# Fitting a nanobody to ribonuclease P protein component 2

The target is ribonuclease P protein component 2 from a Candidatus Woesearchaeota archaeon: MRRETEEGKFSMKKIMPSLREKNRYIAYTIKTSKALNEKNAKKAMYDEIVRKLGELEAAKASLLILDDFKEGKGIIKVNNKYKDKVISALMLINELEGSNVNIETQGVSGTIKKLRRKFTN

The starting binder, our first lead, is a nanobody: QVQLQESGGGLVQAGGSLRLSCAVSGISVGESTMYWYRQAPGKQRELVAIIYGQNKTAYADSAKGRFTISRDNTKNTVYLQMDNLKPEDTAVYYCNASFDDDDYWGQGTQVTVSS

Backbone model:
């Protein structure tokens, strides 16, 4: 769909430097009293982070919410230079899908395997 | 072990279309930065299209409006839809993946556009 391409449309020259940089993985937990739909919660969280950072910064951050979302826990992949900005954005989110939430960062790792092992145990 | 296998190349007349596929094993295309490169005879390899992050894309000027990169995470496959092909698009097209500081390359698939 052309809308998907429009949403991601950025100059290759603007984006390539950040794509060469190292990534980090952020483990998060969404604290809420109400059950959240996994797909909708991920989309809502992504949209809130983008809203707080701005479209260009979010694109440079290579922001990706991984499919590891389970029982309110998940992983975000982010450019290392934008790690702290994304963590800060998560702390400012207080509502998802109309429900009050508190999003806590549980850890950061340079490799996804190390972080996934901690979550499954 | 990570493997990338391109397919879908061939001979096509100018103005035609081709869809290239890159089947990936060993890593997730949805969690990787995926690239299409091409190299024409006697030329340097050039970047054509990128898909990264949450479905963000970027294109070389030569590809904008004619080429579309996409991926299917269920099939772990990346595509390059090439429309309105021109003789200057003749090249070997390579799939490239970046995941956790490692680069992986396919063997390439030939695209030949005749006038």

The target site combines a hydrophobic patch (Met12, Ile15, Met16, Leu19), exposed loop backbone around Leu63, and basic residues including Lys22 and Arg116. The nanobody engages it with all three binding loops, CDR1 to CDR3. Numbering is sequential along each chain, following no antibody scheme. Every complex here is modelled, and every binding outcome is a prediction rather than a measurement.

## CDR1 and CDR3

Round 1 puts valine in place of the binder's Thr33, which has no steady target contact. Introducing it sharply lowers predicted affinity. No reliable pose emerges, and the contacts don't explain why trading a hydroxyl for a methyl costs so much.

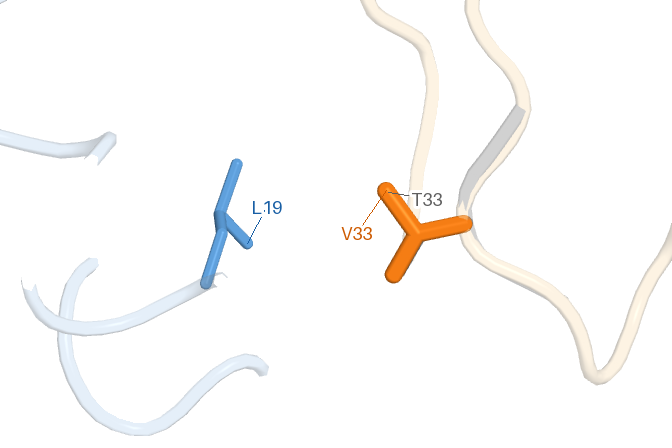
Valine (new, orange) in place of Thr33 (old, gray), overlaid on the earlier pose beside target Leu19 (blue). Each close-up shows one of several predicted models, with close polar atoms joined by dashes; a bond that most other predictions lack is treated as absent in the text.

Round 2 tries lysine in place of Glu31, methionine in place of Thr33 and glutamate in place of Thr57. Glu31 forms a salt bridge with target Arg116 and a backbone hydrogen bond to Lys77, while Thr57 grazes the target's N-terminal stretch. After these changes, the binder shows a large predicted loss against the current lead. Lysine may repel Arg116, but its share of the damage is unknown.

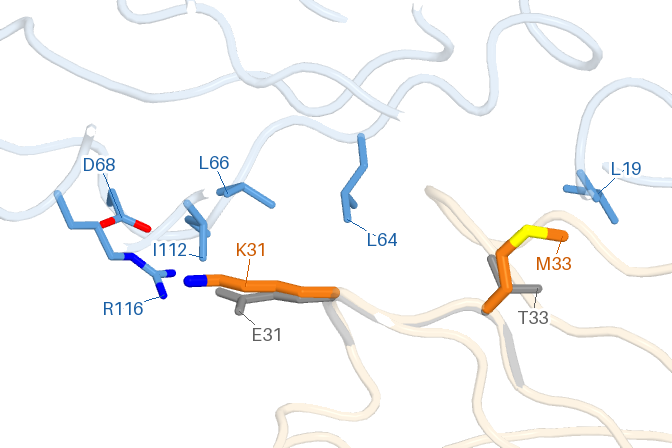
Lysine and methionine overlaid on Glu31 and Thr33, near target Leu19, Asp68 and Arg116.

Round 3 puts serine in place of Asp100, which rests against target Tyr25 and hydrogen-bonds to it. Predicted binding worsens. Shorter and uncharged, serine probably makes a poorer partner for the tyrosine.

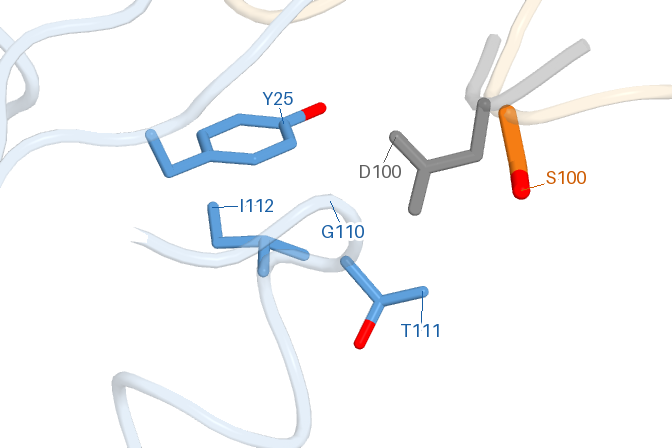
Serine overlaid on Asp100, near target Tyr25 and Ile112.

## CDR2 and its neighbours

Round 4 combines lysine in place of Tyr35, histidine in place of Tyr52 and tyrosine in place of Thr57. Tyr52 lies against target Ile15, Leu19 and Ser62, and Tyr35 brushes Met16 and Leu19. The predicted consequence is much weaker binding. More polar side chains may suit this greasy patch poorly, though no change is isolated.

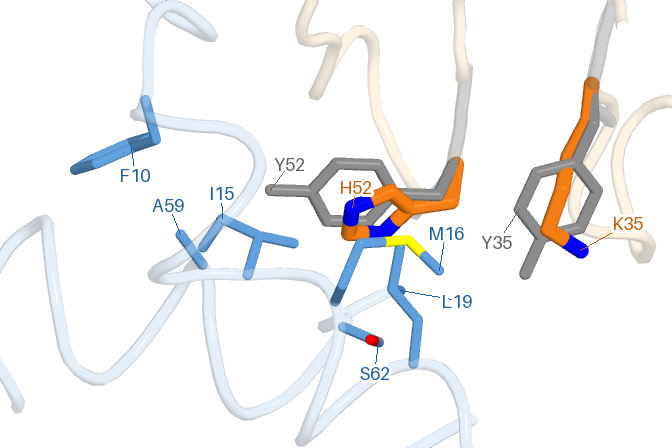
Histidine and lysine overlaid on Tyr52 and Tyr35, near target Ile15, Met16 and Leu19.

Round 5 tries serine in place of Gly53, which skims target Ser62, Leu63 and Leu64. Introducing it greatly lowers computed affinity. There may be no room for a side chain so close to the target loop.

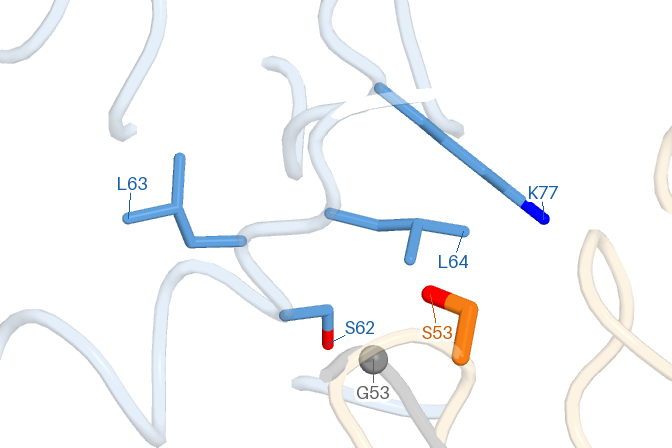
Serine overlaid on Gly53, near target Ser62, Leu63 and Leu64.

Round 6 puts arginine in place of Tyr59, which just reaches target Met12. Afterwards, predicted affinity is about level with the current lead, so tyrosine stays. Arginine forms a salt bridge with target Glu7, perhaps too exposed to water to add much.

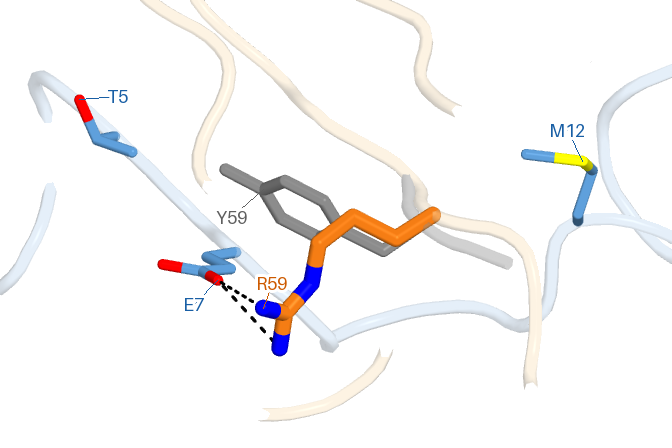
Arginine in place of Tyr59, near target Glu7 and Met12.

Round 7 tries tyrosine in place of Glu31, which pairs with target Arg116 but also sits near the like-charged Asp68. Modelled binding worsens. The salt bridge seems worth more than any relief from repulsion.

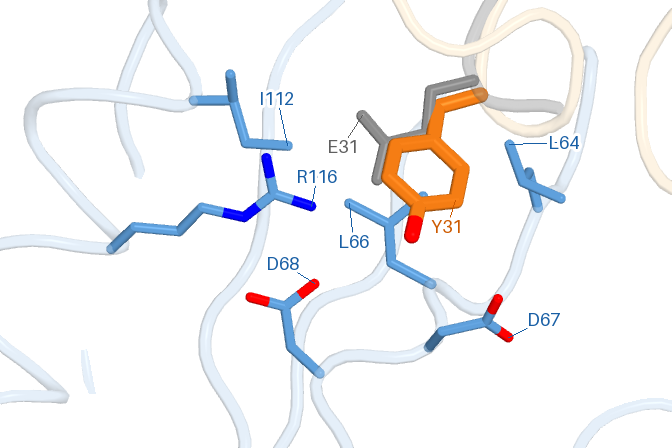
Tyrosine overlaid on Glu31, near target Asp68 and Arg116.

Round 8 brings leucine in place of Gly30, tyrosine in place of Ile50 and histidine in place of Tyr52. Gly30 grazes target Leu64, while Ile50 sits beside Tyr52, against target Met12, Met16 and Leu19. The expected result is greatly weakened binding. A ring at position 50 could crowd the patch, but either accompanying change could also be responsible.

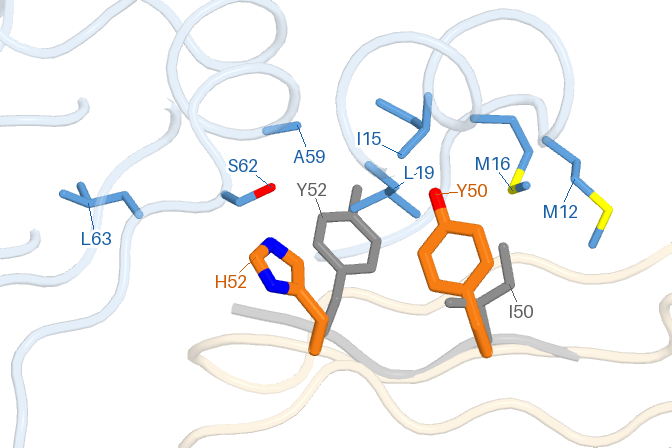
Tyrosine and histidine overlaid on Ile50 and Tyr52, near target Met12, Met16 and Leu19.

Round 9 puts arginine in place of Ala58, which nestles against target Met12. Introducing it steeply lowers predicted affinity. A long, charged side chain probably cannot fit where a methyl group meets methionine.

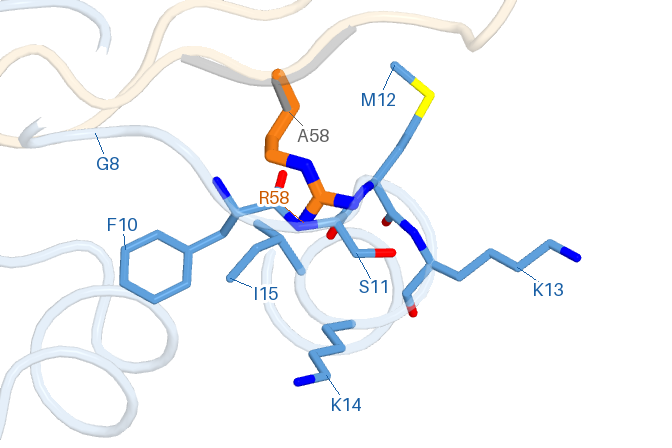
Arginine overlaid on Ala58, near target Met12 and Ile15.

Round 10 tries asparagine in place of Gly53, beside target Leu63. After this change, the binder falls far below the current lead in predicted affinity. Together with serine, this suggests a need for glycine's small size or its unusual backbone angles.

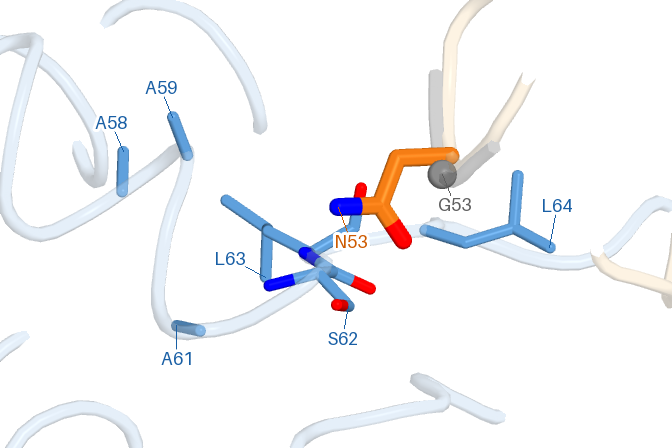
Asparagine overlaid on Gly53, near target Ser62, Leu63 and Leu64.

Round 11 puts phenylalanine in place of Tyr52, removing the hydroxyl from the ring that meets target Ile15, Leu19 and Ser62. Computed binding worsens. The hydroxyl appears to matter, although the current lead shows no hydrogen bond to explain why.

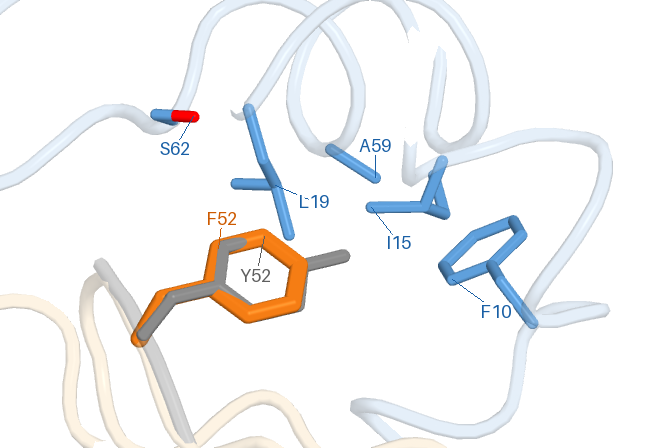
Phenylalanine overlaid on Tyr52, near target Ile15, Ala59 and Ser62.

## Along the target's N-terminal stretch

Round 12 tries tryptophan in place of Tyr59, at the fringe of target Met12. The predicted consequence is roughly preserved binding, and the change is not kept. Tryptophan lies against target Lys9 and Phe10, and backbone hydrogen bonds join binder positions 59 and 57 to target Met12 and Phe10, respectively. Binder Ala58 loses its contact with Met12, however, which may cancel the gains.

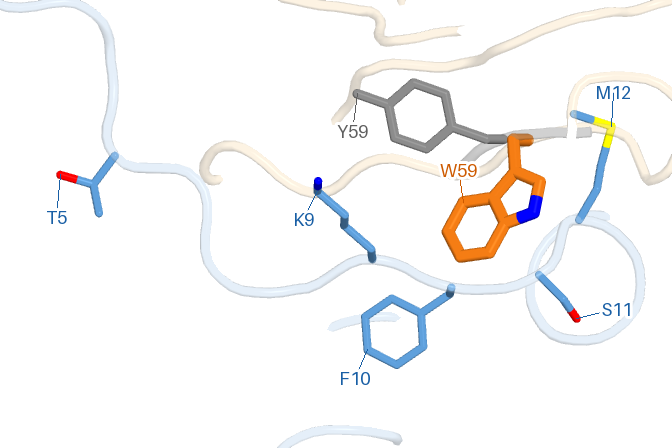
Tryptophan in place of Tyr59, near target Lys9, Phe10 and Met12.

Round 13 combines valine in place of Ile50, glutamine in place of Thr57 and glutamate in place of Tyr59. Of the old residues, only Ile50 makes firm contact, on the hydrophobic patch. Introducing the three raises predicted affinity, and this becomes the current lead.

Val50 keeps target Met12 and Leu19 but gives up Met16. Gln57 leans on target Lys9 and makes backbone-to-backbone hydrogen bonds with Gly8 and Phe10, while Glu59 forms a salt bridge with that same lysine. Binder Tyr52 also gains a hydrogen bond to the backbone of target Ala59. A better grip on the N-terminal stretch is a plausible reason, but the credit belongs to the set.

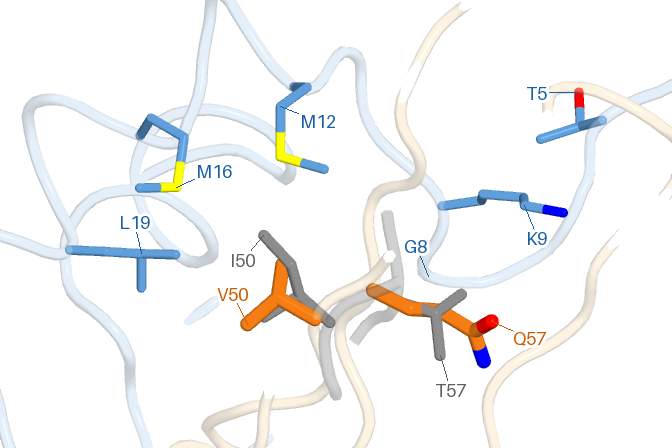
Valine and glutamine in place of Ile50 and Thr57, near target Gly8, Lys9 and Met12.

## Around target Leu64

Round 14 puts phenylalanine in place of Gly30, which hardly reaches target Leu64. Afterwards, the binder shows a large predicted gain in affinity and takes over as the current lead. The ring settles against Leu64, and binder Asn55 gains a hydrogen bond to target Tyr46. Phenylalanine probably buries hydrophobic surface that glycine leaves open.

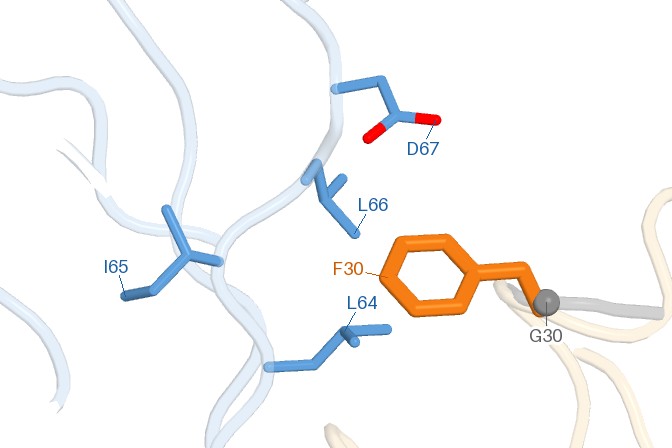
Phenylalanine in place of Gly30, near target Leu64 and Leu66.

Round 15 tries methionine in place of Phe30, tryptophan in place of Tyr52 and glycine in place of Asp101. The old residues respectively cover target Leu64, hydrogen-bond to Ala59 and pair with Lys22. Predicted binding worsens dramatically. With three contacts disturbed and no dependable pose, the cause cannot be assigned.

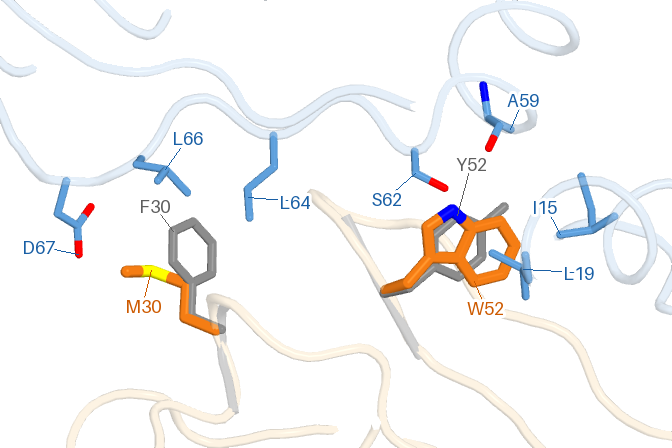
Tryptophan and methionine overlaid on Tyr52 and Phe30, near target Leu19, Ala59 and Leu64.

## The aspartates of CDR3

Round 16 puts arginine in place of Asp103, which has no lasting target contact. The computed consequence is severely weakened binding. Direct contacts offer no explanation, though reversing the charge might reshape CDR3 or reduce attraction to a basic target.

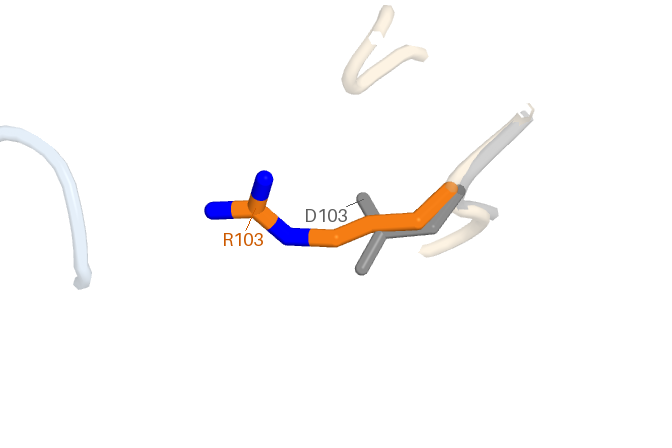
Arginine overlaid on Asp103, with no target residue close enough to draw.

Round 17 tries proline in place of Asp100, the partner of target Tyr25. Introducing it sharply lowers expected affinity. Like serine, proline removes the carboxylate, and it may also distort the loop.

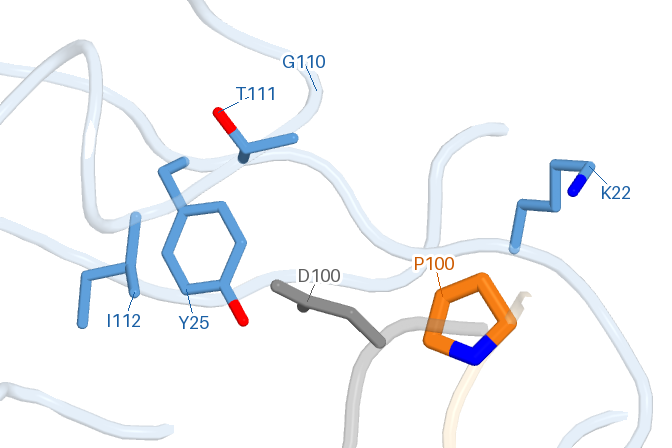
Proline overlaid on Asp100, near target Lys22, Tyr25 and Ile112.

## Between target Phe10 and Tyr46

Round 18 puts phenylalanine in place of Lys56. The lysine touches target Gly8, Phe10 and Ala59, hydrogen-bonds to Tyr46 and forms a salt bridge with Glu55. After the change, the binder gains predicted affinity over the current lead, and phenylalanine stays.

The ring nestles among target Phe10, Tyr46, Ala58, Ala59 and Leu63. Filling this largely nonpolar hollow apparently outweighs losing both lysine's polar contacts and binder Asn55's hydrogen bond to Tyr46.

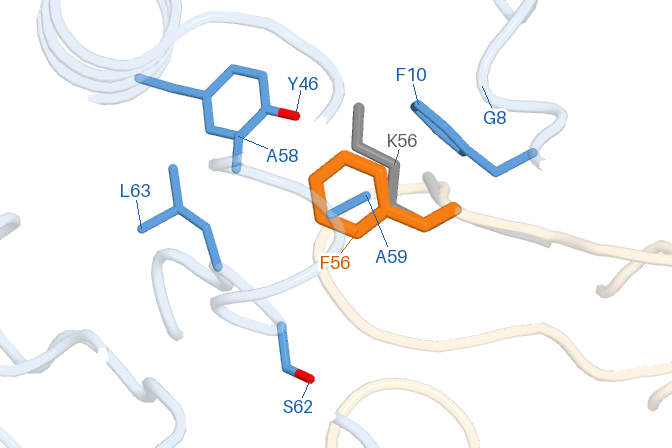
Phenylalanine in place of Lys56, near target Phe10, Tyr46 and Leu63.

## What this target wants

The best design overall carries Phe30, Val50, Phe56, Gln57 and Glu59. It has a confidently modelled interface and is predicted to bind far better than the start: QVQLQESGGGLVQAGGSLRLSCAVSGISVFESTMYWYRQAPGKQRELVAVIYGQNFQAEADSAKGRFTISRDNTKNTVYLQMDNLKPEDTAVYYCNASFDDDDYWGQGTQVTVSS

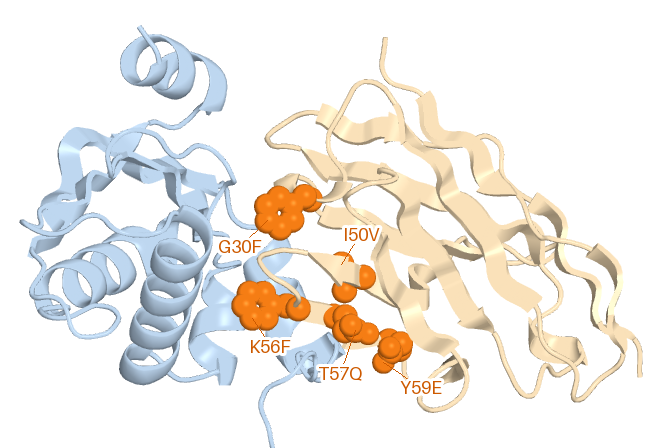
The whole final complex, with the target pale blue, the binder pale orange and the changed side chains as orange spheres.

The predictions favor aromatic rings at binder positions 30 and 56, one covering target Leu64 and the other lying between Phe10 and Tyr46. They favor Val50, Gln57 and Glu59 as a group, although Glu59's salt bridge is not among the final contacts.

In CDR2, they favor keeping tyrosine at 52, glycine at 53 and little alanine at 58. Elsewhere, they favor acidic side chains at 31 and 100, facing target Arg116 and Tyr25, and threonine at 33, which ends up against target Leu19. Binder Leu47 and Phe99 add hydrophobic contacts, Gln54 bonds to the target loop's backbone and Asp101 pairs with target Lys22, but none is tested alone.

The predictions argue against positive charge at binder positions 58 and 103, and possibly 31. They also suggest caution with residues that make little contact: position 30 has room for improvement, while every change tried at 33, 53 and 103 brings a large predicted loss.